The surface covered by this nanobody was a mostly helical patch on a COQ9 C-terminal domain-containing protein from Pseudomonadota. It was formed largely by helices near the start of the chain, where alanines and larger nonpolar residues lay among acidic and amide side chains, with a few residues from farther along completing the site.

Target sequence: MIDETKAALIDALAQNAGFDGWTVKSLRMAFSALGQDPSEAELEFPGGRAEMIAAYFTLGDERMIAARRGQMAESGLTARVRAAVAERLALMDGEKEAVRRAMAWLVLPGNAPRLAKIIARMADAVWFAAGDKSADMSWYSKRAILGAVLSATLFYWLSDSSMDSEKTLAFLDRRLAGVGRIGKLKARLPRLPFPQHA

Starting nanobody: QVQLQESGGGLVQPGGSLRLSCAASGFTVDKSPMYWVRQAPEKGLEWVSVIAKYSSAAYYADSVKGRFTVSRDNAKNTLYLQMNSLKPEDAAQYYCAKMSYFKKKFEGGVRGQGTQVTVSS

Structure prediction before any mutation:
């Protein structure tokens, strides 16, 4: 759990990262933005860029869960997942350049496990926020399917130039409709042994 | 359009109190770190405080710590600065700000026109 002091630092850091990257410079500026001594900056994130970026995404996941608590719609699971993903993207409003720089670093070959972990955790958080009680898919299948949706939606969101992100939300709706079709198909077939991404 | 409007300034005696308000439109104050800064005559902008987004966590300049409290009311989309035990050196034009980039102090942010705080015997 990220405490309030570290959360404030991550927010100030993300504000700077859009301009100067996920760097010690951006972190030192974040300390200054909180009225704290920048000379202590490197002690807070000894794992450097990797730790800073991971913390940013973890904080977003925690905030999405908190924001969706007590706002559960009466509609079906797909609508609740859609609402959770929309909230998760909205929490990064105004931080798109910071996210773009994080993703550009995360897609480099040495970072595949880090990116996979970030996406998998985000998928877990979305399923949890949506109140998924379904027994028709395994935990691994749910994680893999939503991870694919989140990956595609996030990269679409980064390149979306629309003023209101309407194109991203329409893209998300199409992806979620595809998940529904896959779920209906699996319910009509015998369970398959261990899918590669389930 | 993002807009900020400060109010609540005035004349107060040393040791007195004031509460400044900052009405926001065009964005939700809970979704951005929010800052109070001040400017005394012939001086540059001085950082006073920040309140974190989605949180009540707040941070203060050493000169005001323990005397000033920043808060927000999300229902009214308004930021507050409660100033107690005011000193003559607190006299300044006070601004609230939405900082979109914290480079070279407070450049590149959105702030209002400010509200004057005057402290005199």
């Amino acid at each position: 759990m990220i405490d309030e002091t570290k959360a404030a630092l991550i927010d100030a850091l993300a504000q700077n990262a859009g301009f100067d990257g996920w760097t010690v410079k951006s972190l030192r500026m974040a300390f200054s933005a909180l009225g704290q001594d920048p000379s202590e900056a490197e002690l807070e994130f000894p794992g450097g860029r990797a730790e800073m970026i991971a913390a940013y995404f973890t904080l977003g996941d925690e905030r999405m869960i908190a924001a969706r608590r007590g706002q559960m719609a009466e509609s079906g699971l797909t609508a609740r997942v859609r609402a959770a993903v929309a909230e998760r993207l909205a929490l990064m409003d105004g931080e798109k350049e910071a996210v773009r720089r994080a993703m550009a670093w995360l897609v480099l070959p040495g970072n595949a496990p880090r990116l996979a972990k970030i996406i998998a955790r985000m998928a877990d958080a979305v399923w949890f926020a949506a109140g998924d009680k379904s027994a028709d898919m395994s935990w691994y299948s749910k994680r893999a399917i939503l991870g694919a949706v989140l990956s595609a939606t996030l990269f679409y969101w980064l390149s979306d130039s629309s003023m209101d992100s309407e194109k991203t939300l329409a893209f998300l709706d199409r992806r979620l409709a595809g998940v529904g079709r896959i779920g209906k198909l699996k319910a009509r077939l015998p369970r398959l042994p261990f899918p590669q991404h389930a | 359009q993002v807009q900020l409007q400060e109010s609540g300034g005035g004349l107060v005696q040393p040791g007195g109190s004031l509460r400044l308000s900052c009405a926001a439109s065009g964005f939700t104050v809970d979704k951005s770190p929010m800052y109070w800064v001040r400017q005394a005559p012939e001086k540059g902008l001085e950082w006073v405080s920040v309140i974190a987004k989605y949180s009540s966590a707040a941070y203060y300049a050493d000169s005001v710590k323990g005397r000033f409290t920043v808060s927000r009311d999300n229902a009214k989309n308004t930021l507050y600065l409660q100033m107690n035990s005011l000193k003559p050196e607190d006299a300044a034009q006070y601004y609230c700000a939405k900082m979109s980039y914290f480079k070279k102090k407070f450049e590149g942010g959105v702030r209002g026109q400010g509200t004057q705080v005057t402290v005199s015997s």

All structures and binding outcomes here were predicted in silico, and none was measured. Residues are numbered sequentially along each chain, not by an antibody scheme. Each candidate was built on and compared with the baseline, the best design up to that point.

## Candidate 1: Tyr59→Leu

Once Tyr59→Leu was made in CDR2, the binder was predicted to grip the target more loosely than the baseline did. The tyrosine had hydrogen-bonded to target Thr5 and rested against Thr5, Ala8 and Leu34. With leucine, the binder could not be placed reliably. Leucine lacks both the hydroxyl and the broad ring, and either loss may have mattered. Tyr59 stayed.

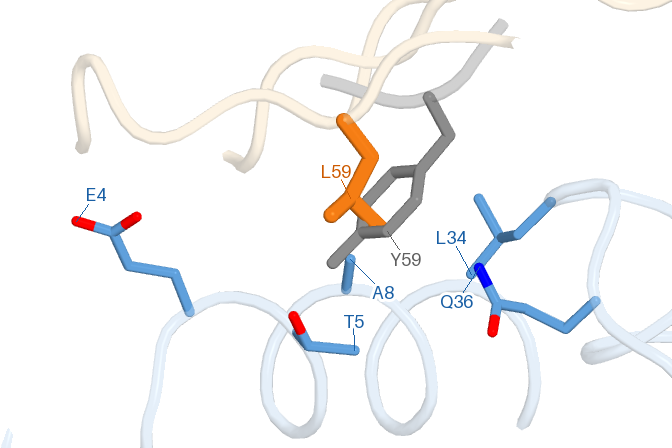
Tyr59→Leu near target Thr5, Ala8 and Leu34, with the old side chain in gray, the new one in orange and target residues in blue. The close-ups each come from a single predicted structure, whose polar contacts are dashed; only those that persist from model to model count as bonds in the text.

## Candidate 2: Met99→Gly

With Met99→Gly present in CDR3, the binder's modelled hold loosened. Met99 had formed a backbone hydrogen bond to target Gln15, and the glycine variant gave no dependable binding geometry. Glycine can still make backbone bonds, so the likelier cost was lost side-chain bulk or a more flexible loop. The mutation was dropped.

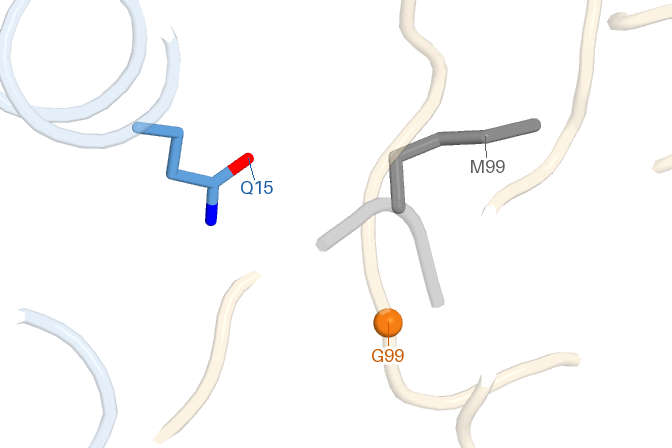
Met99→Gly beside target Gln15.

## Candidate 3: Phe102→Val

The Phe102→Val change in CDR3 seemed to do little to predicted binding. Phenylalanine had only grazed target Gln15, Asn16 and Met29, whereas valine settled against Met29. The backbone hydrogen bond to target Gln15 passed from binder Met99 to Lys98. These exchanges appeared roughly even, and the baseline kept Phe102.

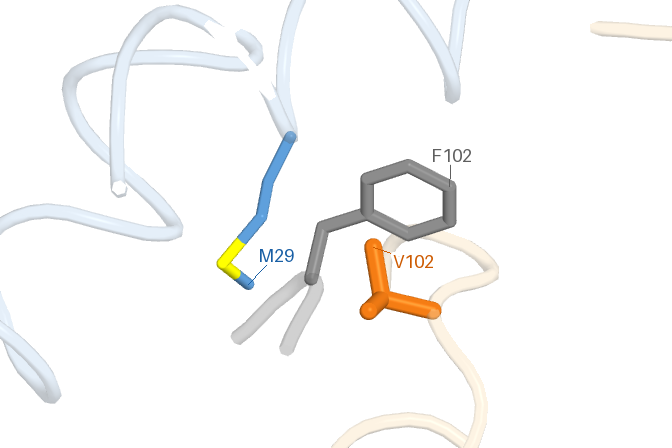
Phe102→Val beside target Met29, with the old binder laid onto the new pose.

## Candidate 4: Ser100→Leu

Once Ser100→Leu was made in CDR3, the binder was expected to grip more tightly than the baseline did. Serine had made only glancing contact with target Gln15 and Phe19. Leucine lay against target Ala33, and binder Tyr35 gained a hydrogen bond to target Gln15. A larger nonpolar side chain probably covered this partly hydrophobic surface better than a small polar one. Leu100 entered the baseline.

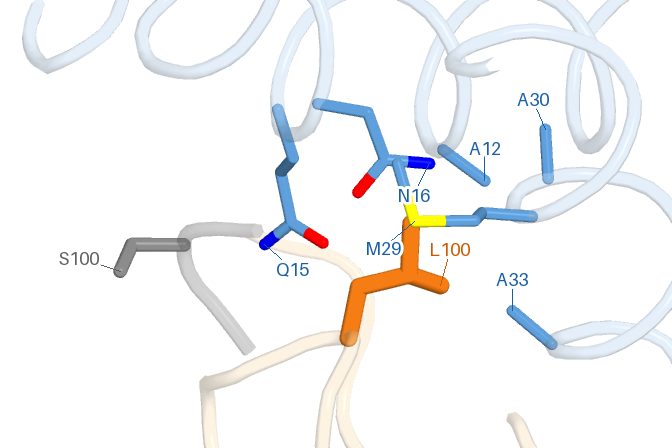
Ser100→Leu near target Gln15, Met29 and Ala33, with the old binder laid onto the new pose.

## Candidate 5: Pro33→Tyr

With Pro33→Tyr present in CDR1, the predicted hold loosened sharply. Proline had sat against Asp11 on the target's first helix, and the tyrosine variant had no trustworthy placement. A large aromatic ring may simply not have fitted so close to the helix. The baseline was unchanged.

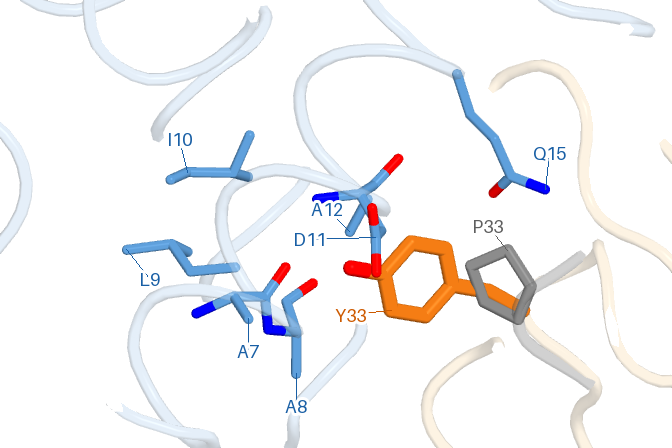
Pro33→Tyr near target Ala8, Asp11, Ala12 and Gln15, with the variant laid onto the earlier design's pose.

## Candidate 6: Pro33→Ile

The Pro33→Ile change seemed to help predicted binding greatly. Isoleucine kept the contact with target Asp11 and extended it to Ala12. Binder Tyr35 switched its hydrogen bond from target Gln15 to the backbone of target Ala33, where binder Trp47 lost one. Binder Ser55 replaced Ala57 against target Glu4, and binder Tyr101 came to rest on target Asp20.

Taken with the tyrosine result, this suggested a space of limited size, which proline underfilled and a branched aliphatic chain suited, though the surrounding adjustments may have contributed. Ile33 was carried forward with Leu100.

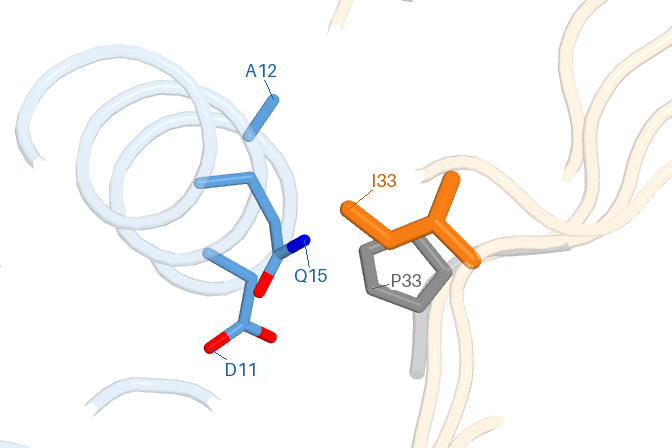
Pro33→Ile beside target Asp11, Ala12 and Gln15.

## Candidate 7: Val50→Trp

Once Val50→Trp was made in CDR2, the computed grip was far looser than the baseline's. Valine had touched target Leu34. Tryptophan kept that contact, reached target Ala8 and Ala33, and hydrogen-bonded to the Ala33 backbone. However, binder Ile33 lost target Ala12, and binder Tyr35 lost both its packing and its hydrogen bond at target Ala33. The bulky ring apparently won its contacts by displacing better-placed neighbors, so Val50 stayed.

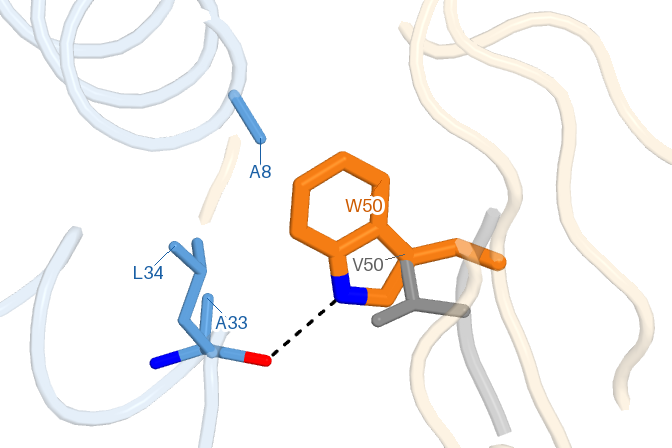
Val50→Trp among target Ala8, Ala33 and Leu34.

## Candidate 8: Phe102→Thr

With Phe102→Thr present, the modelled hold weakened. In the baseline as it now stood, Phe102 lay across target Met29, Ser32 and Ala33 and made a backbone hydrogen bond to Asn16. Threonine merely brushed target Phe19, and the binder shifted.

Binder Tyr101 gained contact with target Gly18, as did binder Lys105 with target Met29. But binder Tyr35 came away from target Ala33, and Tyr101 lost its hydrogen bond to target Asp20. A small side chain probably could not brace CDR3 as the ring had, and the mutation was set aside.

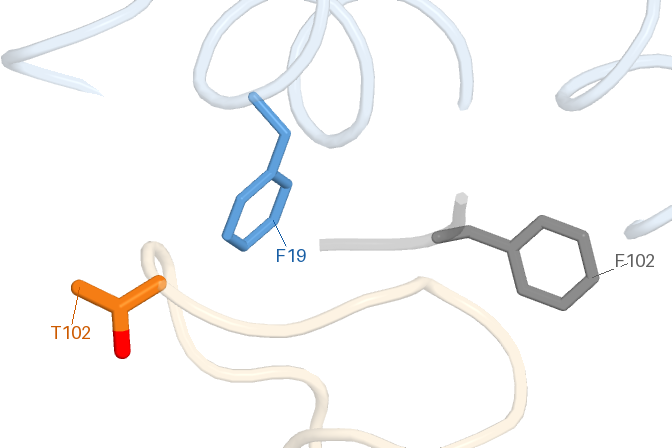
Phe102→Thr near target Phe19, with the old binder laid onto the new pose.

## Candidate 9: Tyr54→Ser

The Tyr54→Ser change in CDR2 seemed to hurt predicted binding badly. Tyrosine had leaned on target Arg63 and Leu91, and no reliable complex emerged with serine. An aromatic ring can lie along an arginine side chain while covering a leucine, and serine was presumably too short for either role. Tyr54 was retained.

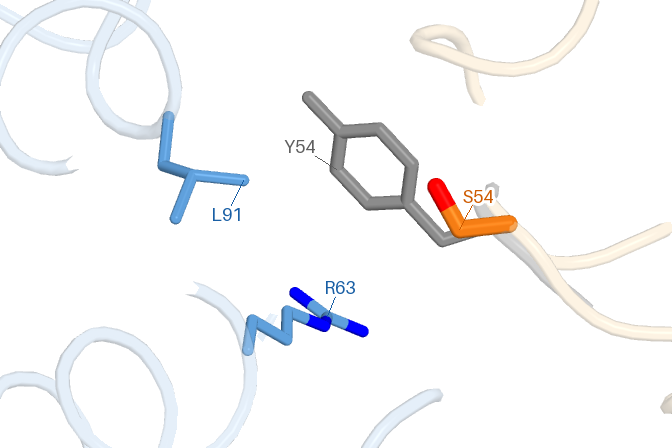
Tyr54→Ser near target Arg63 and Leu91, with the variant laid onto the earlier design's pose.

## Candidate 10: Phe102→Val

Once Phe102→Val was made in the binder carrying Ile33 and Leu100, it was predicted to grip more loosely than the baseline did. Valine only skimmed target Met29, giving up the ring's broad contact with Met29, Ser32 and Ala33 and the backbone bond to Asn16. Binder Tyr35 also stopped packing against target Ala33.

The same mutation had been about neutral in candidate 3, when the ring was hardly engaged. Its cost therefore seemed to depend on how the rest of the binder seated the loop. Phe102 stayed.

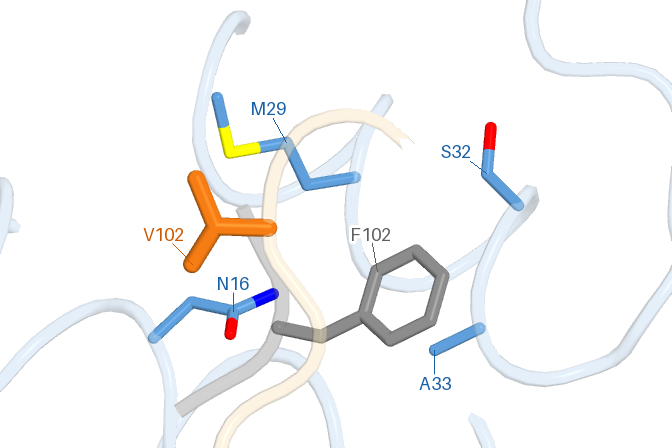
Phe102→Val near target Asn16, Met29, Ser32 and Ala33.

## Candidate 11: Tyr101→Asn

With Tyr101→Asn present in CDR3, the expected hold slackened. Tyrosine had rested on target Phe19 and Asp20 and hydrogen-bonded to Asp20. Asparagine kept no consistent contact with the target, and binder Tyr35 again lost its packing against target Ala33. Although asparagine can form hydrogen bonds, it probably lacked the reach and aromatic surface useful here. It was not kept.

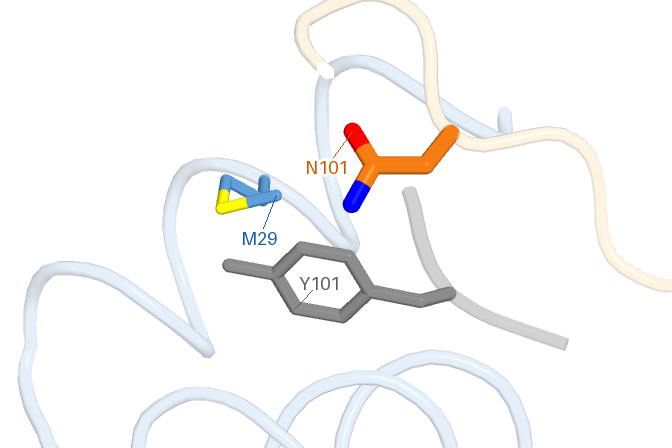
Tyr101→Asn shown with target Met29, with the old binder laid onto the new pose.

## Candidate 12: Met99→Tyr

The Met99→Tyr change seemed to hurt computed binding. Like methionine in this baseline, tyrosine pressed against target Gln15 and Ala33, and it added a hydrogen bond to Asn16. Meanwhile, the binder's framework residue Trp47 lost contact with target Leu34. That trade did not clearly explain the result. Since glycine had also fared worse, the position may have suited methionine's moderate, adaptable bulk, and Met99 remained.

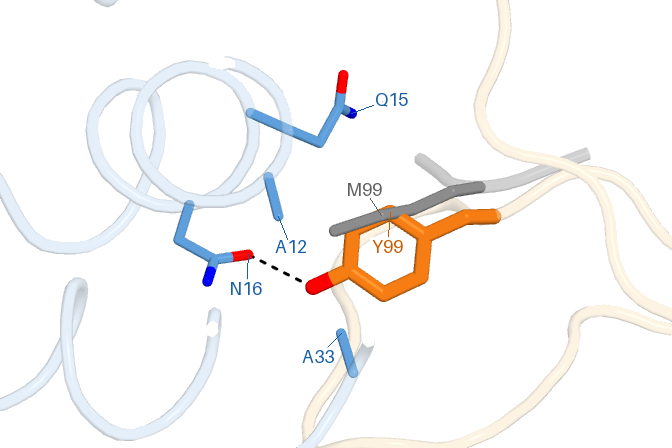
Met99→Tyr among target Ala12, Gln15, Asn16 and Ala33.

## Candidate 13: Tyr101→Lys

Once Tyr101→Lys was made, the modelled grip was looser than the baseline's. Lysine still lay against target Phe19 and formed a salt bridge with Asp20 in place of tyrosine's hydrogen bond and packing there. Binder Tyr35 lost its bond to the backbone of target Ala33. Charged groups must shed water to pair, so the bridge may have returned too little to replace the ring, which asparagine had also lacked. Tyr101 stayed.

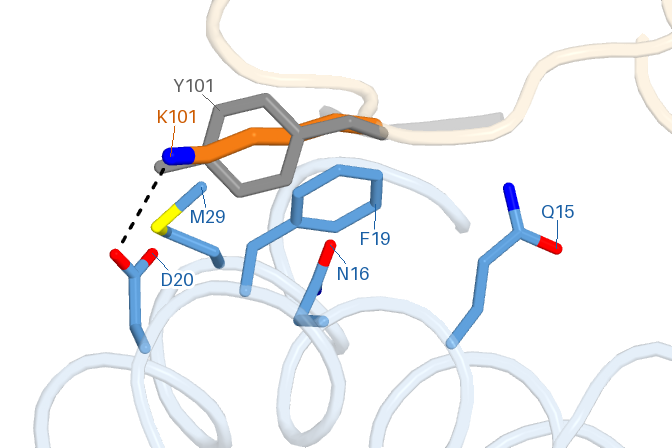
Tyr101→Lys near target Asn16, Phe19 and Asp20.

## Candidate 14: Lys53→His

With Lys53→His present in CDR2, the predicted hold became much weaker. Lysine had lain against target Asp11 and formed a salt bridge with Glu95, despite the like charge of nearby Arg63. The histidine variant could not be positioned with confidence. Being shorter and mostly uncharged at neutral pH, histidine probably could not serve the two acidic residues as lysine had. Lys53 was retained.

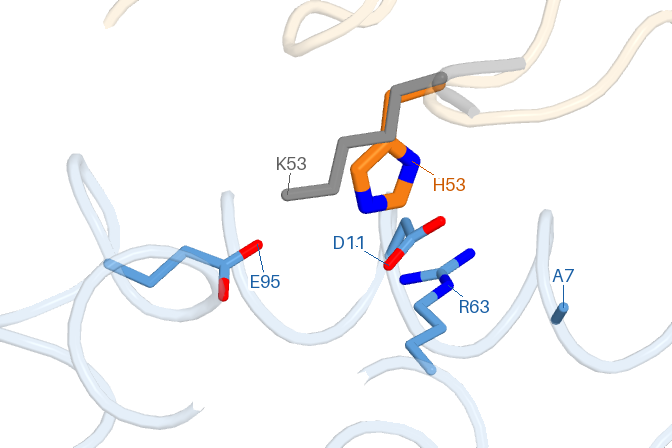
Lys53→His near target Asp11, Arg63 and Glu95, with the variant laid onto the earlier design's pose.

## Candidate 15: Lys103→Ser

The Lys103→Ser change in CDR3 seemed to help predicted binding. Lysine had scarcely reached target Met29 and serine made no lasting contact, so direct interactions did not explain the gain.

Elsewhere, binder Ile33 gained target Gln15, and binder Leu100 settled on target Phe19. The hydrogen bond to the backbone of target Ala33 passed from binder Tyr35 to Trp47, while binder Tyr101 let go of target Asp20. Removing a long, charged side chain may have allowed the loop to seat more comfortably. Ser103 entered the baseline.

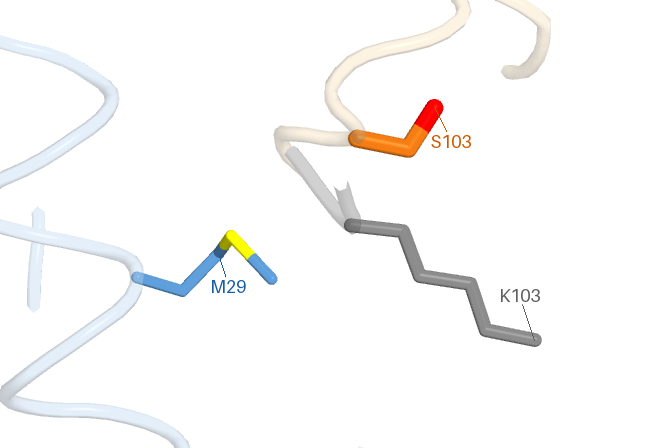
Lys103→Ser near target Met29.

## The resulting design and the target's preferences

The best design overall was candidate 15, carrying Pro33→Ile/Ser100→Leu/Lys103→Ser. It was predicted to bind far better than the starting nanobody, and its interface was modelled with confidence.

Final nanobody: QVQLQESGGGLVQPGGSLRLSCAASGFTVDKSIMYWVRQAPEKGLEWVSVIAKYSSAAYYADSVKGRFTVSRDNAKNTLYLQMNSLKPEDAAQYYCAKMLYFSKKFEGGVRGQGTQVTVSS

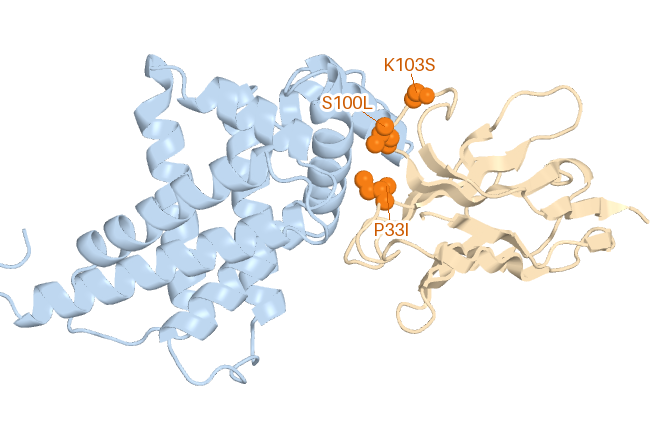
The whole final complex, with the target in pale blue, the binder in pale orange and the side chains that differ from the start as orange spheres.

The predictions favored medium-sized nonpolar side chains against this target: binder Ile33 on target Asp11, Ala12 and Gln15, binder Leu100 on target Phe19, and binder Met99 beside target Gln15. They preferred a compact Val50 on target Leu34, with binder Tyr35 and Trp47 engaging neighboring target Ala33.

They also favored aromatic rings at binder position 54 against target Arg63 and Leu91, at 59 against Ala8 and Leu34, at 101 against Phe19, and at 102 across Met29, Ser32 and Ala33. A long, positive side chain suited binder position 53, near target Asp11 and Glu95, whereas a small neutral one did better at 103.

They disfavored shrinking those rings, shortening Lys53, putting glycine at binder position 99, or placing large aromatics at 33, 50 or 99. An added hydrogen bond or salt bridge was no guarantee of stronger predicted binding when other residues lost their contacts in exchange.